# Point mutations in an antibody Fv modelled against GK0640

Target, the UPF0342 protein GK0640 from Geobacillus kaustophilus: MSEPLHALAKQLEQAIRASEPFQQLKRAYEDVRRDETAYRMFANVRDIQLQLHEKQMRGAAILPDEIEQAQKAMALAQQNEKLARLMALEQQMSMTIAEVQQIAMKPLEELHRSFMEGR

Starting Fv: VH: QVQLVQSGAEVKKPGASVKVSCKASGYNIATYAMNWMRQAPGQGLEWMGWIFRVVNIIKYADKFQGRVTFTLDTSISTAYMELSRLRSDDTAVYYCARNSLGVPAPAYWGQGTLVTVSS VL: DVVMTQSPLSLPVTLGQPASISCRSSQSLLDSKGNTLLHWYLQKPGQSPQLLIYKVSNRLSGVPDRFSGSGSGTDFTLKISRVEAEDVGVYYCMQNLHVPYTFGQGTKLEIK

The predicted pose of the binder on its target:
């Protein structure tokens, strides 16, 4: 990574850490950690995520009943107010990061589009 | 009650892209796998893949790998399927569908979106 | 890809008579947990597909009990004990054990 791009990336990291959405996410994690029921439900969700990601990494098929197990766990987790809030904040942060990635890719996308349309 | 409402019909030229939306109501769109299928006129059904946001996994059928992108915008409860480099044999009705809890198969279907690709 | 072969492709039936649709898969649909991942859909004219039966024999809530499914391994059957006018449409079997998920070519049920 070039030095100017690396410096800008570090500024972005700092801006994310200081942002209100990140601070809300941080507090939501602490709220879950202090609540034994919410923490156990979160741990179960993470275990399922890890199991499915491990299967994906080794190229193994993800079975429909494994999808069903994940769906049941997520539906149950959504009933817990603290965990539902944490999951919503994680999704919002994930969307923000995806938007940043899209912005960074825009010059490359425009170059490709211009090449294709200029013909 | 769970409802999936898709965007309207589209006509595209070969080489273009199309982005079909699927707005969900009655549930949290991130917590269930969303399938995409298509059906060419007078033909059978073809599975394109699924996206499952809370486990952060996307599966594309190999036939569409490299041309299709699934995304979700949880803030407006909407799933998207984008198909690029369209050709005439991509003319089809496109469906979003999700599983029901306890049912390991797509149970709730959108109304379908006709995409016509013609020169 | 797993090929799902339906028979017959066209099924004219008299109202009130039974109907039977066969589906054969090119590979076993039994998973490592003992589930058989074969499902049946009905697509009525002008409508989206609707799930009728999942995992061979389980009727989805709201599906009439005149519909039943059976079979194992690679050979499956959907039966309608007494065909009604509302049963007209194209029936698909579908498997989702093997990626890509695949559908049968469809059986068009019509009233004679």
């Amino acid at each position: 990574m070039s030095e100017p791009l690396h410096a800008l990336a570090k500024q972005l990291e700092q801006a994310i850490r200081a942002s209100e959405p990140f601070q809300q996410l941080k507090r939501a994690y602490e709220d879950v950690r202090r609540d034994e029921t919410a923490y156990r439900m979160f741990a179960n969700v993470r275990d399922i995520q890890l199991q499915l990601h491990e299967k994906q990494m080794r190229g193994a098929a993800i079975l429909p009943d494994e999808i069903e197990q994940a769906q049941k766990a997520m539906a149950l987790a959504q009933q817990n107010e603290k965990l539902a809030r944490l999951m919503a904040l994680e999704q919002q942060m994930s969307m923000t990061i995806a938007e940043v990635q899209q912005i960074a890719m825009k010059p490359l996308e425009e170059l490709h589009r211009s090449f294709m349309e200029g013909r | 009650q769970v409802q999936l409402v898709q965007s309207g019909a589209e006509v595209k030229k070969p080489g273009a892209s199309v982005k079909v939306s699927c707005k969900a109501s009655g549930y949290n769109i991130a917590t269930y796998a969303m399938n995409w299928m298509r059906q060419a006129p007078g033909q059978g059904l073809e599975w394109m893949g699924w996206i499952f946001r809370v486990v952060n996994i996307i599966k594309y059928a190999d036939k569409f790998q490299g041309r299709v992108t699934f995304t979700l915008d949880t803030s407006i409860s909407t799933a998207y399927m984008e198909l690029s480099r369209l050709r005439s044999d991509d003319t089809a009705v496109y469906y979003c569908a999700r599983n029901s809890l306890g049912v390991p198969a797509p149970a709730y279907w959108g109304q379908g979106t006709l995409v016509t690709v013609s020169s | 890809d797993v090929v799902m072969t339906q028979s017959p492709l066209s099924l004219p039936v008299t109202l009130g008579q039974p109907a039977s649709i066969s589906c054969r898969s090119s590979q076993s649909l039994l998973d490592s947990k003992g589930n058989t991942l074969l499902h049946w859909y009905l697509q009525k004219p002008g409508q989206s597909p609707q799930l009728l039966i999942y995992k061979v024999s389980n009727r989805l809530s709201g599906v009439p009990d005149r519909f039943s499914g059976s079979g194992s391994g690679t050979d499956f059957t959907l039966k309608i004990s007494r065909v009604e006018a509302e049963d007209v449409g194209v029936y698909y079997c579908m498997q989702n054990l093997h990626v890509p998920y695949t559908f049968g070519q469809g059986t068009k049920l019509e009233i004679k």

The site is largely helical. In the starting model, heavy CDR-H2 covers a mostly nonpolar target surface that includes Leu52, Ile62, Ile67, Ala70 and Met74. CDR-H1 meets target Gln71, Met74 and Gln78, CDR-H3 lies along target Pro64, Glu68, Gln71 and Lys72, and the light chain also touches Pro64.

Numbering is sequential along each chain. Binder residues are labelled heavy or light, and unlabelled residues belong to the target. All structures and binding outcomes here come from computation rather than measurement.

## 1. Light K33N

Light K33N, in CDR-L1, leaves predicted affinity about the same as in the starting design, which is retained. The lysine only grazes Asp65 and Glu66, and the asparagine is similarly loose against Leu63 and Asp65, so no firm charge pair is lost.

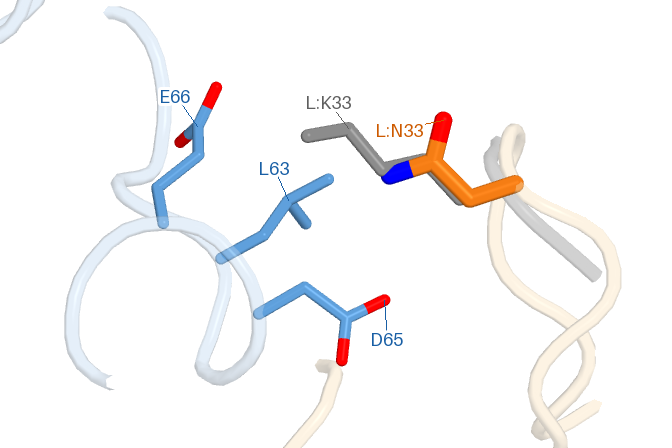
Light K33N beside target Leu63, Asp65 and Glu66, with the old side chain gray, the new one orange and target residues blue. In every panel, a dashed line is a polar contact in that particular model; a bond that most other predictions lack is treated as absent in the text.

## 2. Heavy N28T, N56D and P104A

The calculation favors heavy N28T, N56D and P104A together, and this candidate becomes the best design so far. In CDR-H3, heavy Pro104 rests on Pro64, whereas alanine also reaches Ile67 and Glu68 and forms a backbone hydrogen bond to Glu68. Heavy Gly102 loses its bond to Glu68, but heavy Asn99, Ser100 and Leu101 gain hydrogen bonds to Gln71.

Unlike proline, alanine has a backbone NH to donate, which may help the loop settle against the helix. Heavy Thr28 and Asp56 make little or no contact, although no mutation is isolated here.

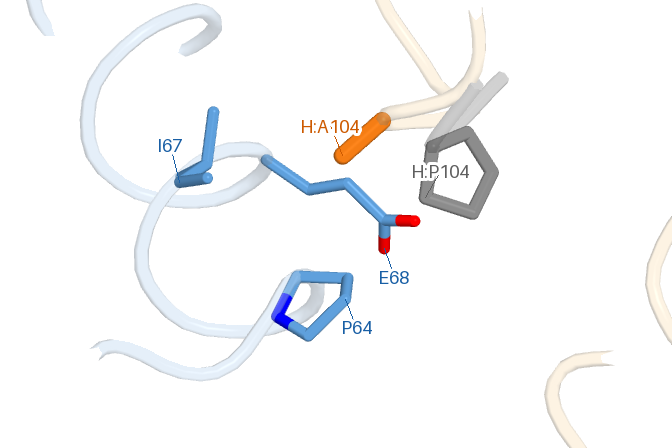
Heavy P104A with target Pro64, Ile67 and Glu68.

## 3. Heavy T28N and A104E, light V99D

With heavy T28N, heavy A104E and light V99D, predicted affinity decreases slightly, and the candidate is dropped. Heavy Glu104 brings a negative charge close to Glu68 and lacks alanine's backbone bond and Ile67 contact, while CDR-H3 loses hydrogen bonds to Gln71. Repulsion is a plausible contributor, since the other mutated positions hardly engage the target.

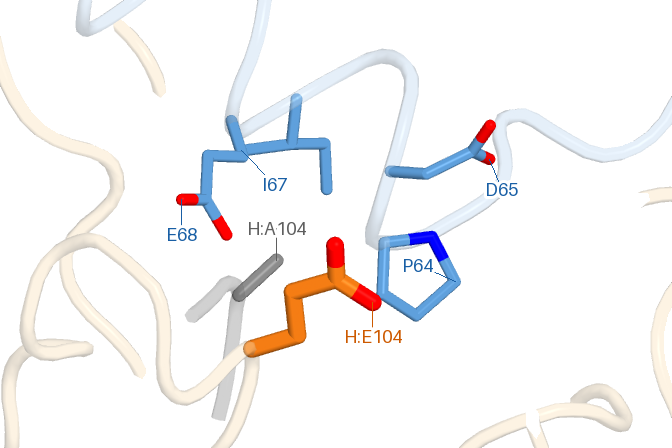
Heavy A104E with target Pro64, Asp65, Ile67 and Glu68.

## 4. Heavy T31E and L101Y, light K33S

Combining heavy T31E, heavy L101Y and light K33S is strongly disfavored by the calculation, and none is kept. Heavy Tyr101 reaches Ala75 but lacks leucine's backbone bond to Gln71. Light Lys33, which now forms a salt bridge with Asp65, gives way to a neutral hydrogen bond. Heavy Glu31 keeps threonine's contacts but places a charge against nonpolar Met74. Any of these changes could contribute.

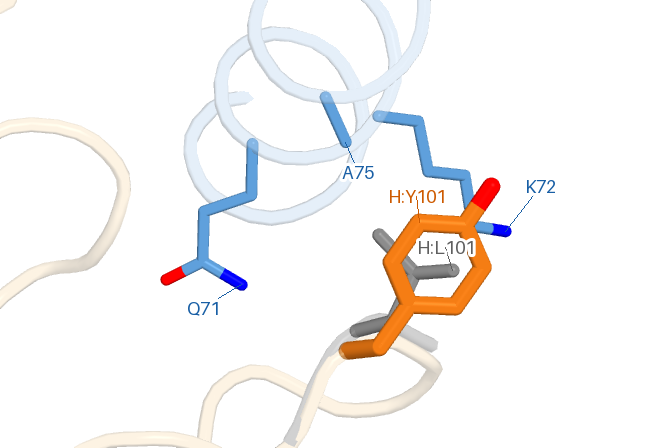
Heavy L101Y with target Gln71, Lys72 and Ala75.

## 5. Heavy A104Y

Heavy A104Y decreases predicted affinity and is set aside. Tyrosine hydrogen-bonds to Asp65, but gives up the Ile67 contact and the backbone bond to Glu68. Heavy residues 99 to 101 also lose their bonds to Gln71, suggesting that the large ring displaces the loop.

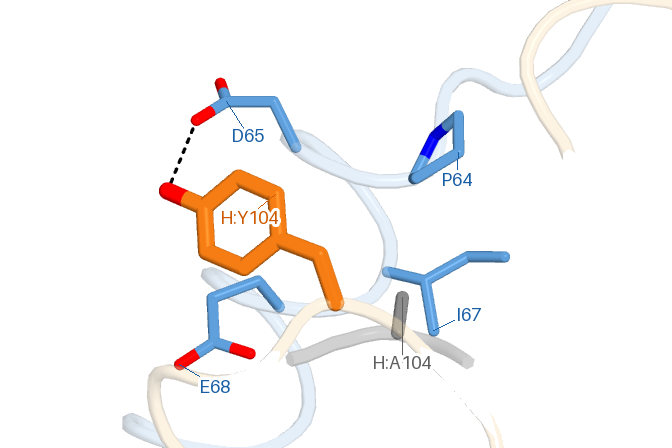
Heavy A104Y with target Pro64, Asp65, Ile67 and Glu68.

## 6. Heavy N99T

The calculation disfavors heavy N99T, in CDR-H3, so asparagine stays. Threonine still hydrogen-bonds to Gln71, but the neighboring backbone bonds from heavy Ser100 and Leu101 disappear. The shorter, branched side chain may satisfy Gln71 only in a loop geometry that suits its neighbors less well.

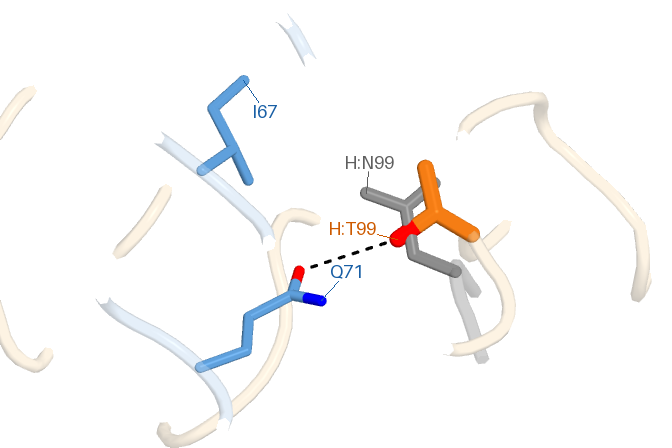
Heavy N99T with target Ile67 and Gln71.

## 7. Heavy A104I

Predicted affinity decreases with heavy A104I, and alanine is retained. Isoleucine touches Pro64, Asp65 and Glu68, but the Ile67 contact, the backbone bond to Glu68 and the loop's bonds to Gln71 are lost. That a nonpolar residue repeats the pattern of glutamate and tyrosine points to size as the likely difficulty.

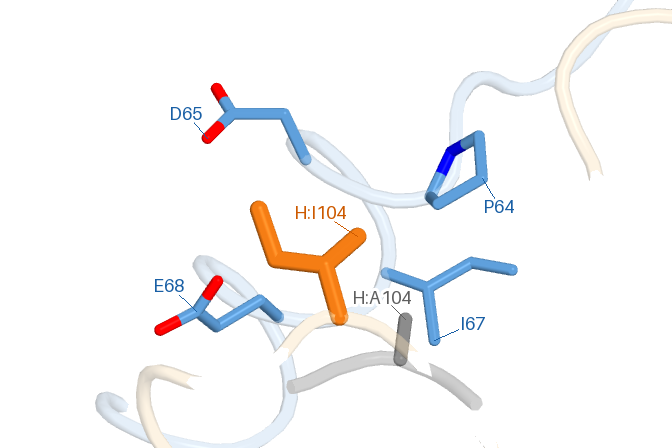
Heavy A104I with target Pro64, Asp65, Ile67 and Glu68.

## 8. Heavy T28N and F52L, light L37F

Heavy T28N, heavy F52L and light L37F together leave predicted affinity essentially level, and the best design so far stands. In CDR-H2, heavy Phe52 lies against Ile67, Ala70 and Gln71, which leucine only skims. New hydrogen bonds from heavy Asn28 to Gln78 and from heavy Arg53 to Gln91 and Ser94 may compensate. Light Phe37 keeps leucine's contact with Pro64.

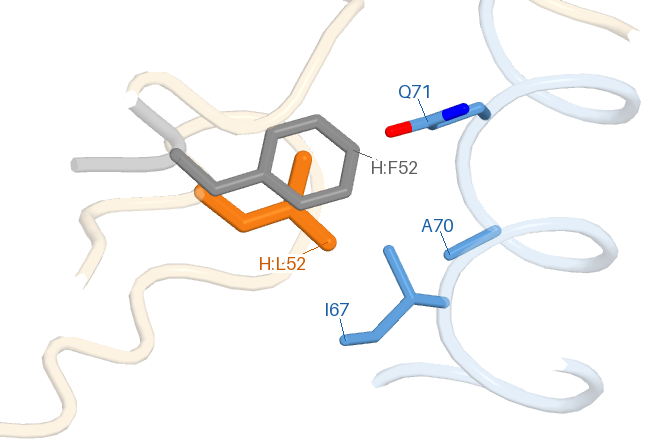
Heavy F52L with target Ile67, Ala70 and Gln71.

## 9. Light S32M

The calculation is indifferent to light S32M, which is not adopted. This CDR-L1 serine brushes Leu63, and methionine finds no lasting partner, so its added nonpolar surface apparently goes unused.

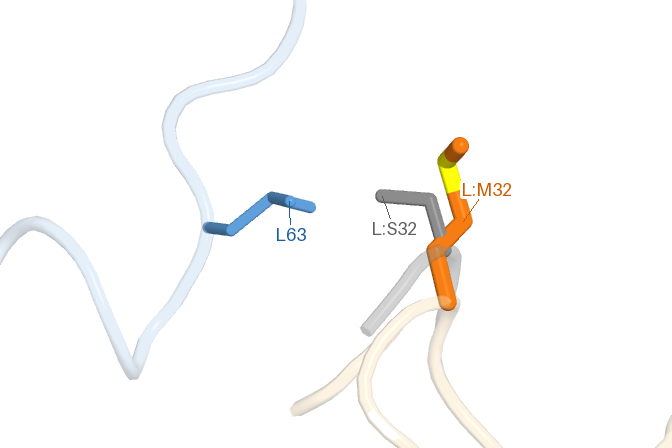
Light S32M with target Leu63.

## 10. Heavy F52L

On its own, heavy F52L is disfavored by the calculation, and phenylalanine stays. Leucine holds Ile67 but loses close contact with Ala70 and Gln71, and heavy Asn99 no longer bonds to Gln71. The broad ring seems to span this helix face better, which suggests that the accompanying mutations in candidate 8 offset its loss.

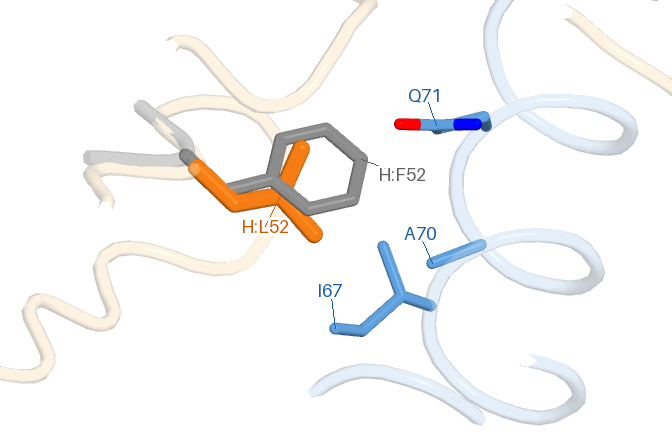
Heavy F52L with target Ile67, Ala70 and Gln71.

## 11. Heavy A104N

Heavy A104N lowers predicted affinity and is not carried forward. Asparagine makes its own hydrogen bond to Glu68 in place of alanine's backbone bond, but loses Ile67, while heavy Asn99 and Ser100 release Gln71. Even this modest enlargement appears to disturb the loop.

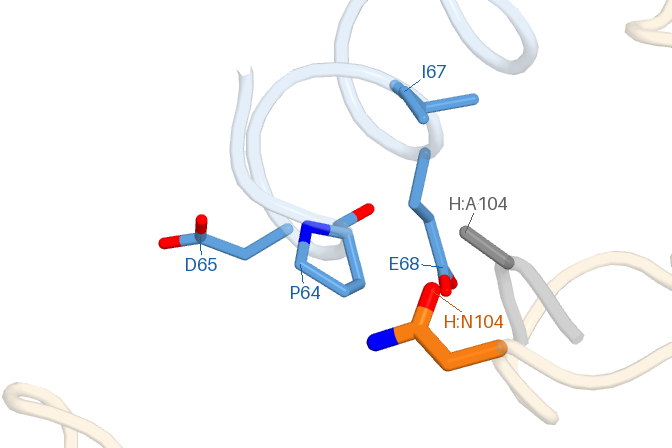
Heavy A104N with target Pro64, Asp65, Ile67 and Glu68.

## 12. Heavy P106L

The calculation disfavors heavy P106L, so proline remains. Neither residue holds a contact with the target, yet heavy Ser100 and Leu101 lose their backbone bonds to Gln71 and heavy Ala104 leaves Pro64. Proline's restricted backbone probably supports the shape of CDR-H3.

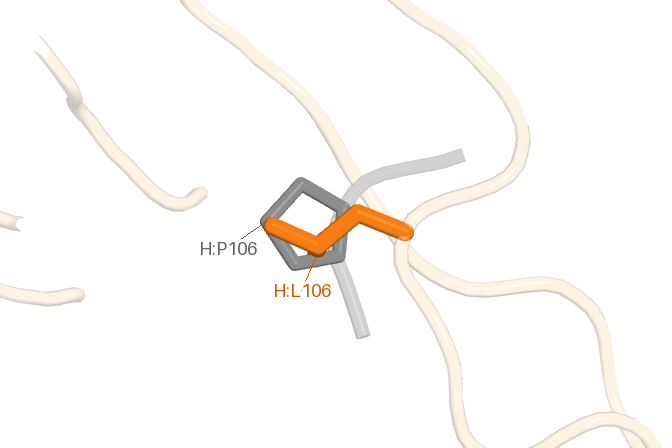
Heavy P106L, with no target residue near enough to be drawn.

## 13. Heavy W50L, G102R and A104Y

Predicted affinity is little changed by heavy W50L, G102R and A104Y together, and none is adopted. Heavy Leu50 retains only a trace of tryptophan's contact with Ile67. Heavy Tyr104 again bonds to Asp65 as the loop loses bonds to Gln71. Heavy Arg102 adds a backbone bond to Glu68, and its charge may suit this acidic patch. The accompanying mutations appear to offset the tyrosine, though their shares cannot be separated.

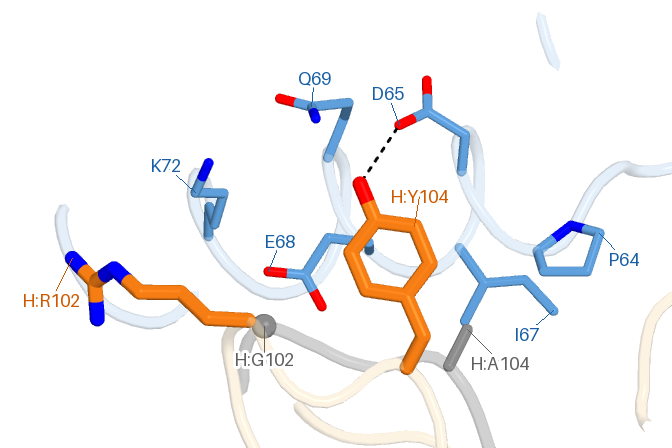
Heavy A104Y and G102R with target Pro64, Asp65, Ile67, Glu68, Gln69 and Lys72.

## 14. Heavy V54M

With heavy V54M, in CDR-H2, predicted affinity increases, making this the best design so far. Methionine preserves valine's backbone bond to Gln49 and contact with Met74, and extends to Gln78 and Met87. Heavy Phe52 now meets Met74 too. A long, flexible, nonpolar side chain plausibly fills space beyond valine's reach.

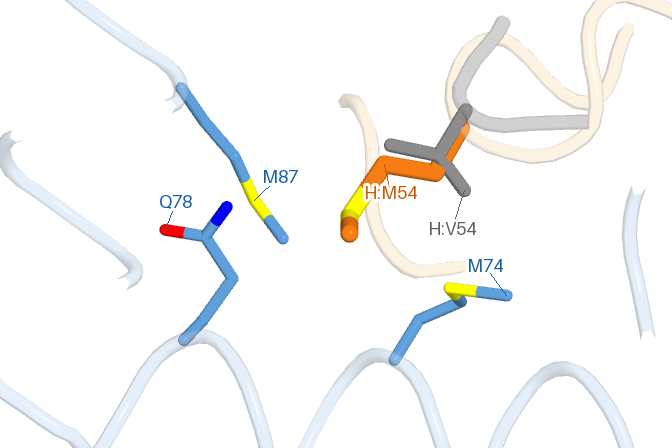
Heavy V54M with target Met74, Gln78 and Met87.

## 15. Heavy A107D

Heavy A107D makes no clear difference to predicted affinity and is left out. Neither residue at this CDR-H3 position engages the target steadily, which may be why the charge is tolerated.

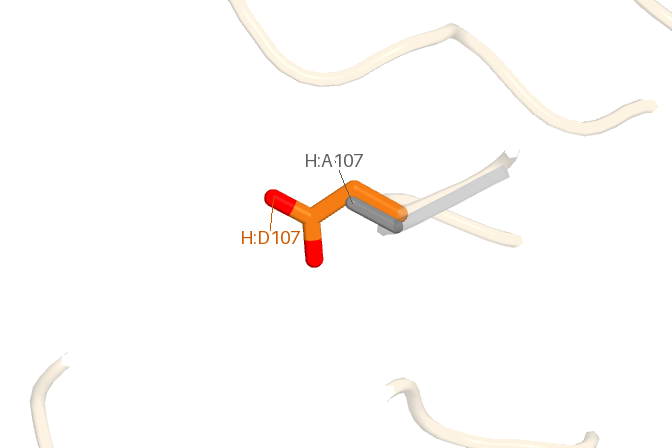
Heavy A107D, with no target residue near enough to be drawn.

## 16. Heavy L101F

Heavy L101F is disfavored by the calculation, and leucine stays. Like tyrosine in candidate 4, phenylalanine keeps Lys72 and adds Ala75 but loses the backbone bond to Gln71. The salt bridge from light Lys33 to Asp65 also breaks. The extra aromatic contact seems not to repay these polar losses.

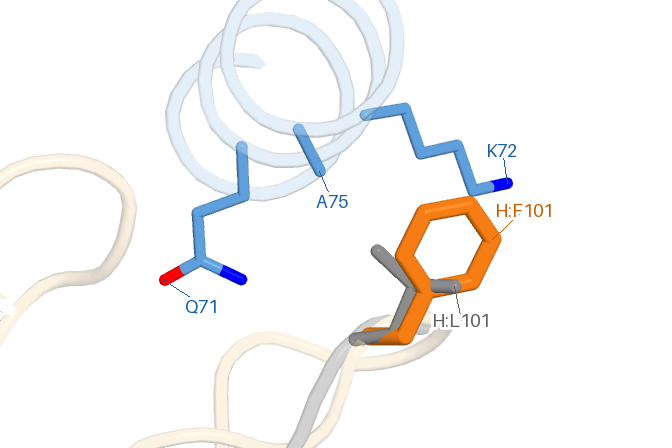
Heavy L101F with target Gln71, Lys72 and Ala75.

## 17. Light L37G

Light L37G, in CDR-L1, is favored by the calculation and joins the best design so far. Glycine gives up leucine's contact with Pro64, which light Asn96 now touches instead. Removing bulk may let neighboring loops settle, but the contacts do not clearly explain the gain.

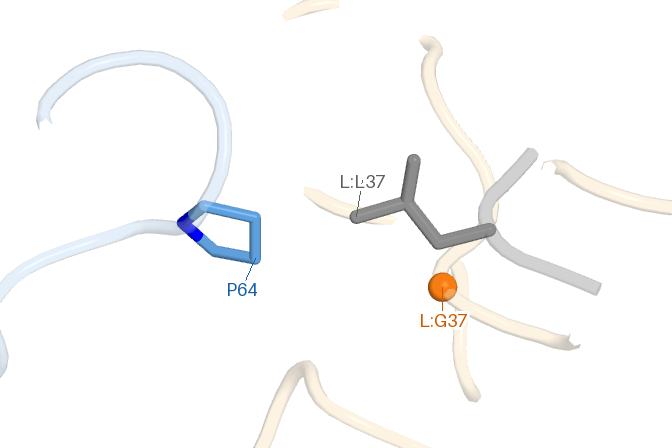
Light L37G with target Pro64.

## 18. Heavy A104N

In the updated background, heavy A104N again decreases predicted affinity and is discarded. Asparagine now hydrogen-bonds to Asp65, but still forfeits the Ile67 contact and the backbone bond to Glu68. The recurrence of these losses suggests that they matter more than the polar partner gained.

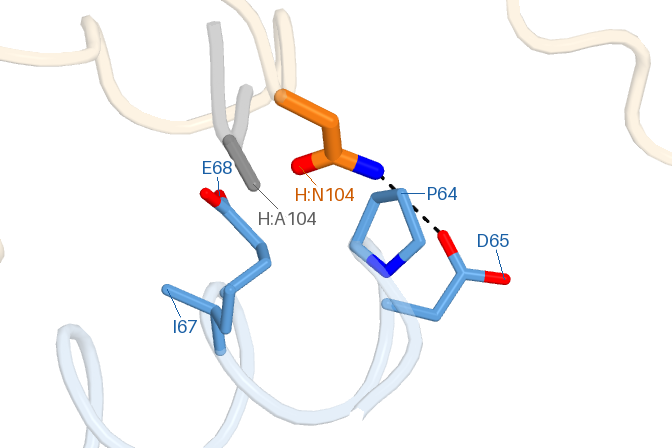
Heavy A104N with target Pro64, Asp65, Ile67 and Glu68.

## 19. Heavy T31Y

The calculation disfavors heavy T31Y, in CDR-H1, and threonine is kept. Tyrosine stays on Met74 and trades Ala75 for a hydrogen bond to Gln78. Meanwhile heavy Thr28 loses Gln78, heavy Phe52 loses Met74 and heavy Met54 loses Met87, consistent with the ring crowding its neighbors.

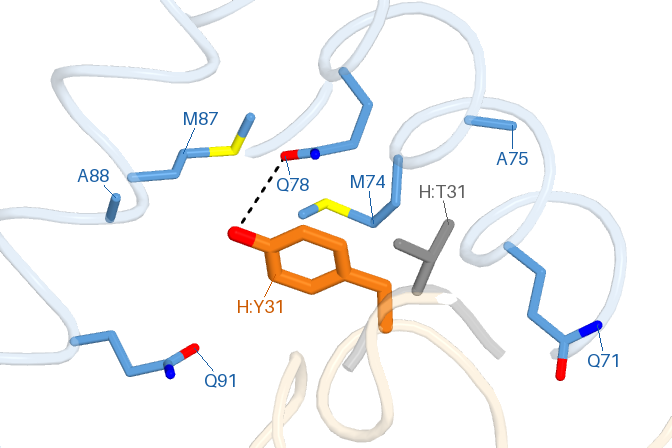
Heavy T31Y with target residues including Met74, Ala75, Gln78 and Met87.

## The final design and what the target favors

The best design overall is candidate 17: VH: QVQLVQSGAEVKKPGASVKVSCKASGYTIATYAMNWMRQAPGQGLEWMGWIFRMVDIIKYADKFQGRVTFTLDTSISTAYMELSRLRSDDTAVYYCARNSLGVAAPAYWGQGTLVTVSS VL: DVVMTQSPLSLPVTLGQPASISCRSSQSLLDSKGNTGLHWYLQKPGQSPQLLIYKVSNRLSGVPDRFSGSGSGTDFTLKISRVEAEDVGVYYCMQNLHVPYTFGQGTKLEIK

It carries heavy N28T, V54M, N56D and P104A, and light L37G. The calculation favors it by a large margin over the starting design, with moderate confidence in the predicted interface.

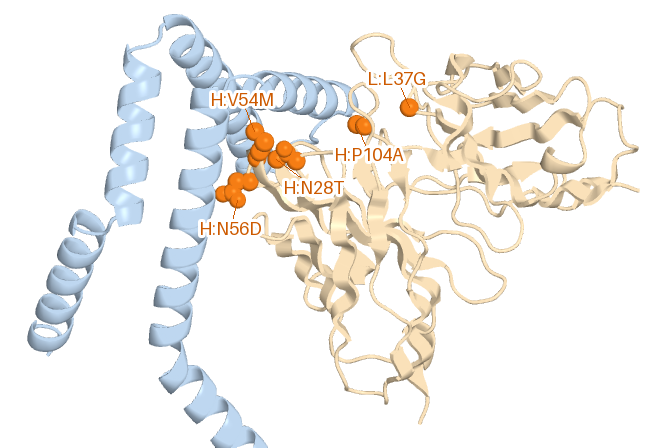
The final complex, with the target pale blue, the binder pale orange and side chains that differ from the start as orange spheres.

The predictions favor a binder that surrounds Gln71 with hydrogen bonds, from heavy Asn99 and the backbones of heavy Ala33, Ser100 and Leu101. They prefer a small alanine at heavy 104, close against Pro64 and Ile67 with its backbone bonded to Glu68, and proline at heavy 106, probably for loop shape.

On the nonpolar surface, they favor an aromatic ring at heavy 52 and a long, flexible side chain at heavy 54 that reaches Met74 and Met87. Light Lys33 and Lys55 pair with the acidic Asp65 and Glu68, respectively, while light 37 does better as glycine than as leucine.

The changes to avoid, according to the predictions, are larger residues at heavy 104, aromatic rings at heavy 31 and 101, threonine at heavy 99 and leucine at heavy 52 or 106. Several of these add a local contact while costing backbone hydrogen bonds or neighboring packing.